Researcher: The site centres on a proline in an exposed loop, with acidic residues nearby. The target is a DUF2087 domain-containing protein from Chloroflexota.

Target sequence: MSVISRDEFSRRFLSLVLNQTLLPKKRTDLHLLLYSATLSLQPETSYSEKEINEQLQTWCLTFGKNMGLDYVSLRRALVDEGFLHRDSSGNQYTLDLTPFSDQFDPEIRSLDLPQLLKEAIEVKERRKQEYLNRSKGNP

Starting minibinder: SPRERFVRELLPALRDLLEGKIDAFEARSRGHEAFRKYGASEPLARAYRAFLDIVRKVRRAQQ

Modeller: However plausible they look, all the structures and binding effects here are predictions, not measurements.

Researcher: What about histidine in place of the binder's Arg49, in helix 3?

Modeller: Predicted binding is essentially unchanged, so the start remains the incumbent. Arginine hydrogen-bonds to the backbone of target Pro99, rests against Phe100 and Gln103, and salt-bridges Asp102. Histidine contacts target His31 and Phe100 instead, perhaps compensating with ring packing.

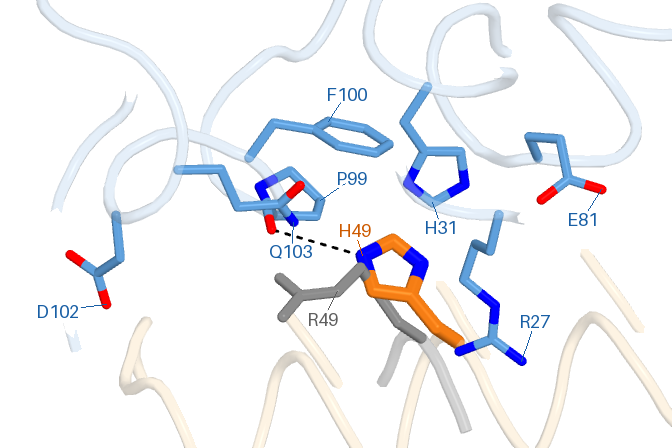
Histidine replacing binder Arg49 near target His31, Phe100 and Asp102, with old side chains gray, new ones orange and target residues blue. Dashes in these pictures mark polar contacts in a single prediction; the discussion ignores those that don't recur across predictions.

Researcher: Glutamine in place of Arg49, with histidine in place of Leu52 on the same helix?

Modeller: The pair is predicted to impair binding severely, leaving no reliable placement. Glutamine lacks the charge for target Asp102, and histidine puts a polar ring where leucine grazes target Glu81 and Gly82. Either could be responsible.

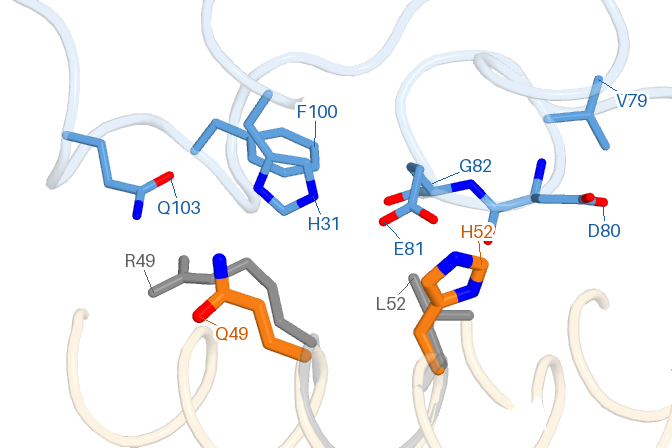
Gln49 and His52, overlaid on the earlier pose, with target Glu81, Gly82 and Phe100.

Researcher: Tyrosine in place of Arg28, in helix 2, and phenylalanine in place of Ala45, in helix 3?

Modeller: These are predicted to impair binding greatly, and the docking becomes uncertain. Arg28 lies against target Val79 and salt-bridges Asp80, a charge pairing tyrosine cannot make. Phenylalanine may also crowd target Pro99, which alanine touches.

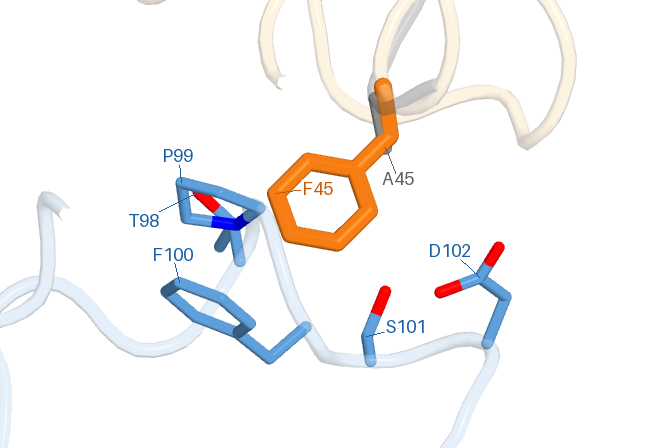
Phe45, overlaid on the earlier pose, with target Thr98 and Pro99.

Researcher: Histidine in place of Glu42, early in helix 3, plus isoleucine in place of Ala45?

Modeller: This variant is predicted to impair binding sharply, with no trustworthy pose. Removing glutamate should ease repulsion from target Asp102, so I suspect branched isoleucine against Pro99, though histidine could contribute.

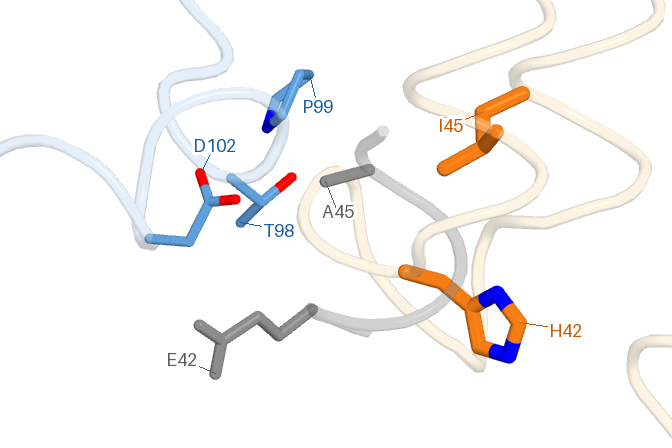
His42 and Ile45, overlaid on the earlier pose, with target Pro99 and Asp102.

Researcher: Phenylalanine in place of Leu52 and, a turn along, lysine in place of Arg56?

Modeller: Together they are predicted to impair binding heavily, and no dependable complex emerges. Arg56 salt-bridges target Glu81 despite sitting near Arg27. Lysine keeps the charge with less reach, while phenylalanine may be too bulky beside target Gly82.

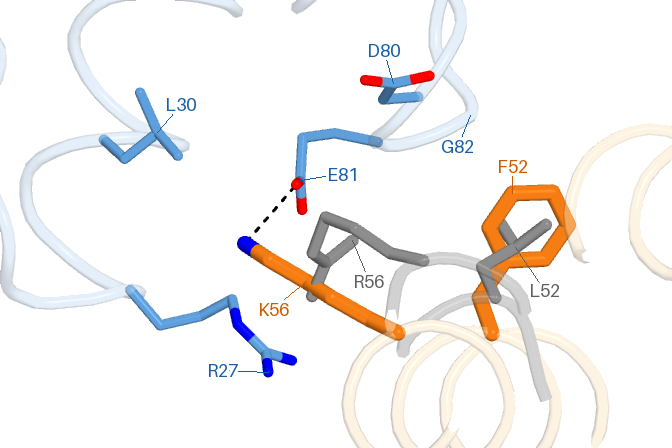
Phe52 and Lys56 with target Arg27, Glu81 and Gly82.

Researcher: Serine in place of Ala45, and asparagine in place of Asp53, also in helix 3?

Modeller: That is predicted to improve binding, and becomes the incumbent. Serine preserves the contact with target Pro99. Asparagine removes a negative charge near target Glu81 and brushes Arg27. Reduced repulsion is plausible, but the substitutions' effects cannot be separated.

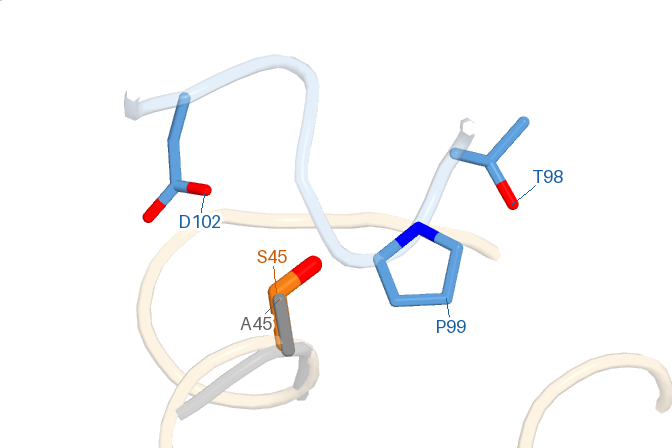
Serine replacing Ala45, with target Thr98, Pro99 and Asp102.

Researcher: Serine in place of both Glu42 and Arg59, at opposite ends of helix 3?

Modeller: The pair is predicted to improve binding, so both carry forward. Ser42 hydrogen-bonds to target Asp102, where glutamate pressed like charges together. That may outweigh losing Arg59's salt bridge to target Asp80 and binder His32's hydrogen bond to target His85.

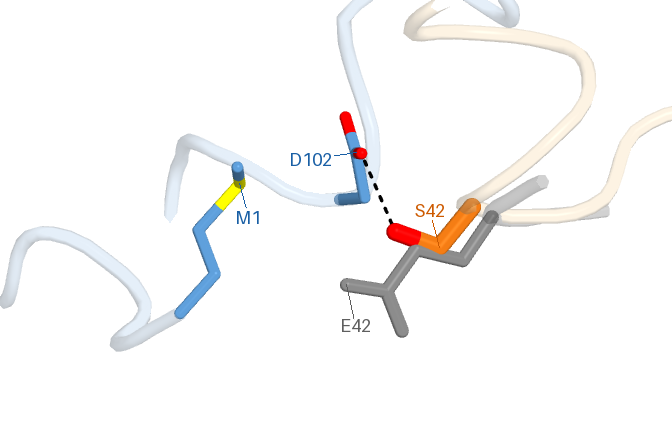
Serine replacing Glu42, with target Asp102.

Researcher: Alanine in place of Leu52, alone?

Modeller: It is predicted to impair binding drastically, with no credible pose. Leucine only skims target Asp80, Glu81 and Gly82, which hardly explains this. Its bulk may support the binder's own helices.

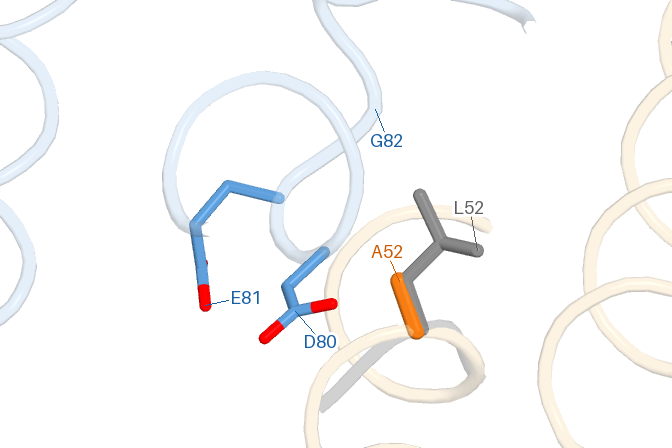
Ala52, overlaid on the earlier pose, with target Asp80, Glu81 and Gly82.

Researcher: Arginine in place of Phe25, in helix 2, with leucine in place of Ser45?

Modeller: This combination is predicted to impair binding badly, leaving the placement unresolved. Phe25 covers target Arg86, Asp87 and Ser88. Arginine loses that flat face and might repel Arg86, while leucine may crowd Pro99.

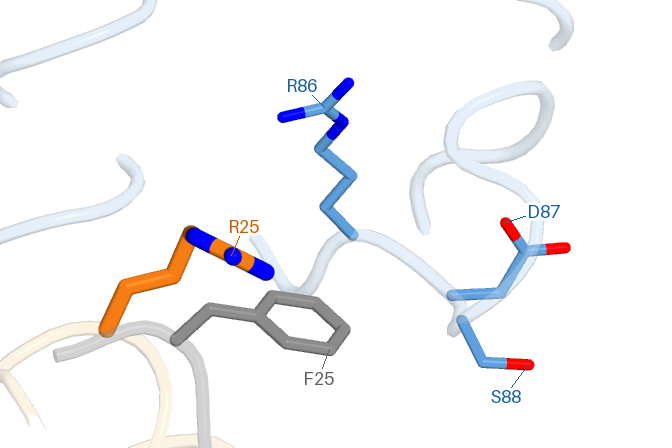
Arginine replacing Phe25, with target Arg86, Asp87 and Ser88.

Researcher: Leucine in place of Ser45 again, with serine in place of Phe35, in helix 2?

Modeller: That is predicted to impair binding, and the incumbent stays. Phe35 lies over target Thr98 and Pro99, whereas serine scarcely reaches Thr98. Leu45 contacts Thr98 and Asp102 instead of Pro99. Binder Tyr48 gains a hydrogen bond to target Asp96, but binder Arg36 loses its salt bridge there. Uncovering the proline probably costs hydrophobic contact.

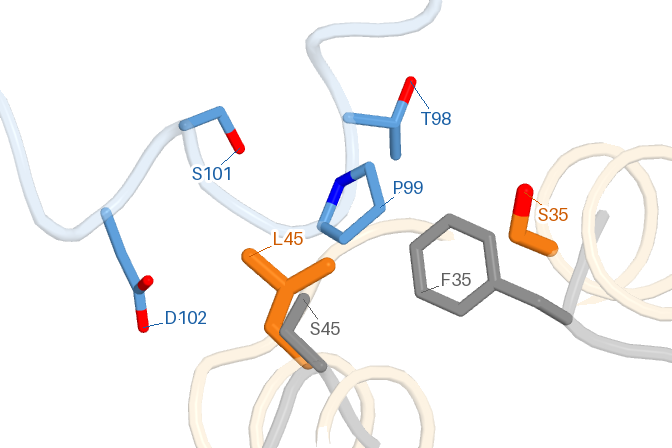
Ser35 and Leu45 with target Thr98, Pro99 and Asp102.

Researcher: Asparagine in place of Arg36, in helix 2, and methionine in place of Arg49?

Modeller: They are predicted to impair binding steeply, and the pose is unreliable. Neutral side chains cannot reproduce Arg36's salt bridges to target Glu44 and Asp96, or Arg49's to Asp102. Since position 49 tolerates histidine, Arg36 may matter more, but that is unproven.

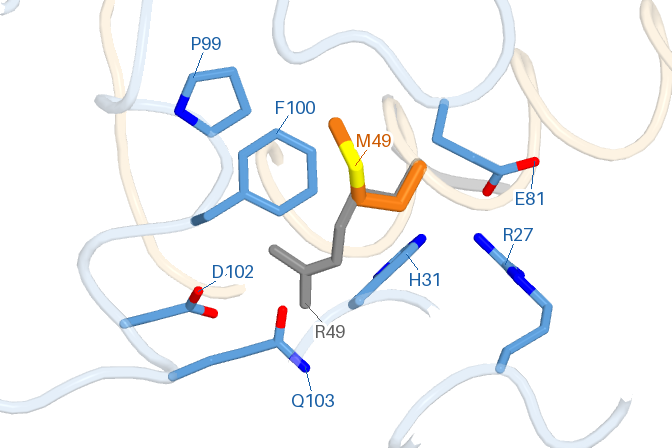
Met49, overlaid on the earlier pose, with target Pro99, Phe100 and Asp102.

Researcher: Threonine in place of both His32, in helix 2, and Tyr48, in helix 3?

Modeller: The variant is predicted to impair binding markedly, without a convincing docking. His32 touches target His85 and hydrogen-bonds to Asp96, while Tyr48 leans on Pro99. Threonine is probably too short for either role.

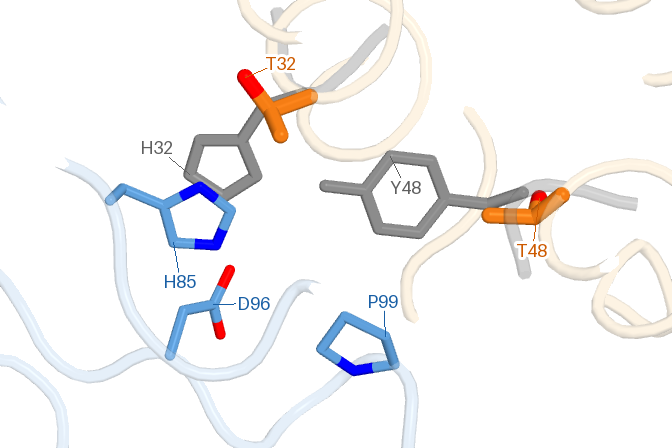
Thr32 and Thr48, overlaid on the earlier pose, with target His85, Asp96 and Pro99.

Researcher: Glycine in place of Ser42?

Modeller: This substitution is predicted to impair binding, so serine stays. Glycine loses the hydrogen bond to target Asp102 and hardly reaches it, suggesting that the hydroxyl helps. Added flexibility might also loosen the helix.

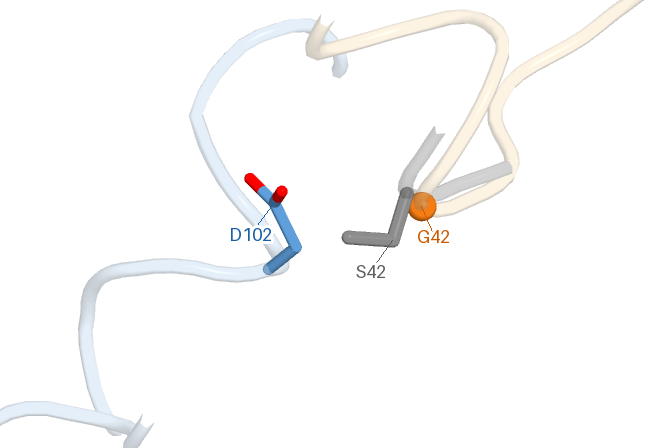
Glycine replacing Ser42, with target Asp102.

Researcher: Histidine in place of both Ser45 and Arg49?

Modeller: Doing so is predicted to impair binding severely, with no secure placement. His49 alone made little difference in the starting design, so suspicion falls on a ring at 45 crowding target Pro99, though the background has since changed.

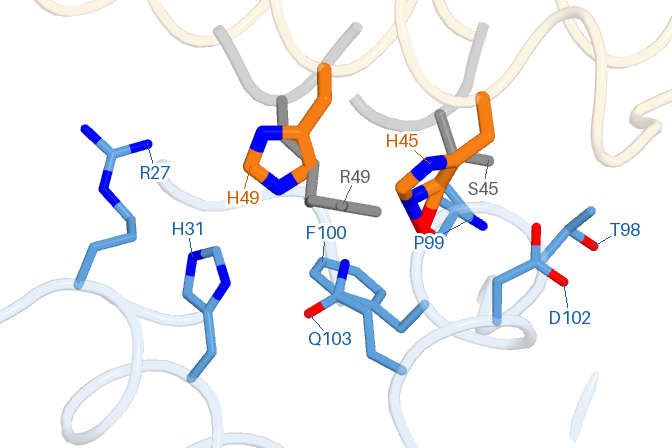
His45 and His49, overlaid on the earlier pose, with target Pro99, Phe100 and Asp102.

Researcher: Isoleucine in place of Leu44, in helix 3?

Modeller: It is predicted to improve binding, giving a new incumbent. Neither residue consistently touches the target, so the effect seems indirect, perhaps through internal packing. Binder Ala40 now meets target Thr98, although Ser42 sits less snugly against Asp102 and binder Arg60 approaches the like-charged target Arg76.

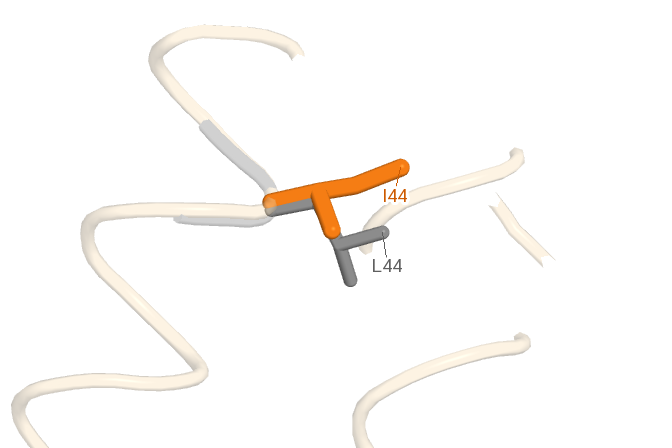
Isoleucine replacing Leu44, with no target residue close enough to draw.

Researcher: Glutamine in place of Leu52?

Modeller: Glutamine is predicted to impair binding greatly. It grazes target Val79 and Asp80 in a shifted pose. Binder Phe35 gains contact with target Phe100, but Arg28 loses Val79 and its Asp80 salt bridge, and Phe25 leaves Arg86. Leucine's nonpolar shape may keep the interface aligned.

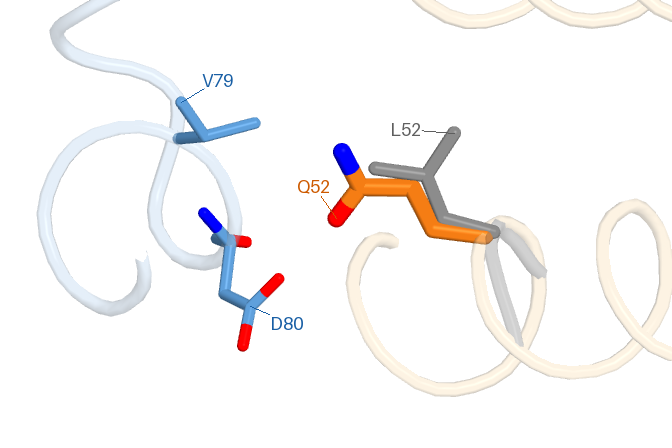
Glutamine replacing Leu52, with the old binder overlaid on the new pose, beside target Val79 and Asp80.

Researcher: Which design is best overall?

Modeller: The one carrying Ser42, Ile44, Ser45, Asn53 and Ser59. It is predicted to bind far better than the start, with a confidently modelled interface.

Its sequence: SPRERFVRELLPALRDLLEGKIDAFEARSRGHEAFRKYGASSPISRAYRAFLNIVRKVSRAQQ

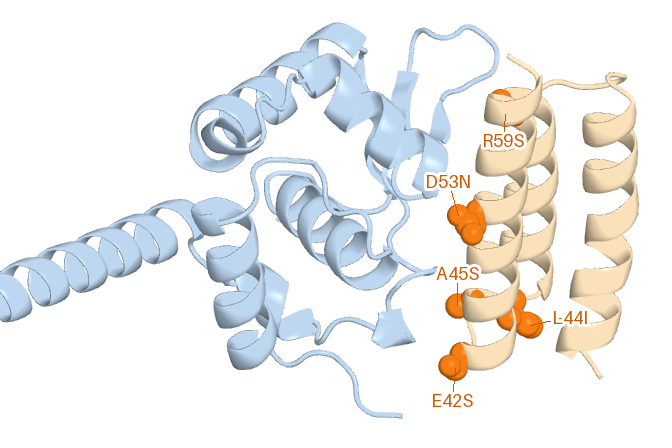
The whole final complex, target pale blue and binder pale orange, with side chains that differ from the start as orange spheres.

Researcher: What does this target want from a binder?

Modeller: The predictions favor surrounding target Pro99 with aromatic Phe35 and Tyr48 and a small residue at 45. Binder arginines at 28, 36, 49 and 56 meet target Asp80, Glu44 and Asp96, Asp102, and Glu81 respectively, although 49 can tolerate histidine. Binder Phe25 covers target Arg86 to Ser88, and His32 hydrogen-bonds to His85 and Asp96. Much of this evidence comes from paired substitutions, so individual contributions are uncertain.

Single substitutions support serine's hydroxyl at 42, isoleucine at 44 and leucine at 52, the last two despite little or no target contact. The predictions argue against bulk at 45, smaller or polar residues at 52, and acidic side chains at 42 and 53, which face the target's own acids.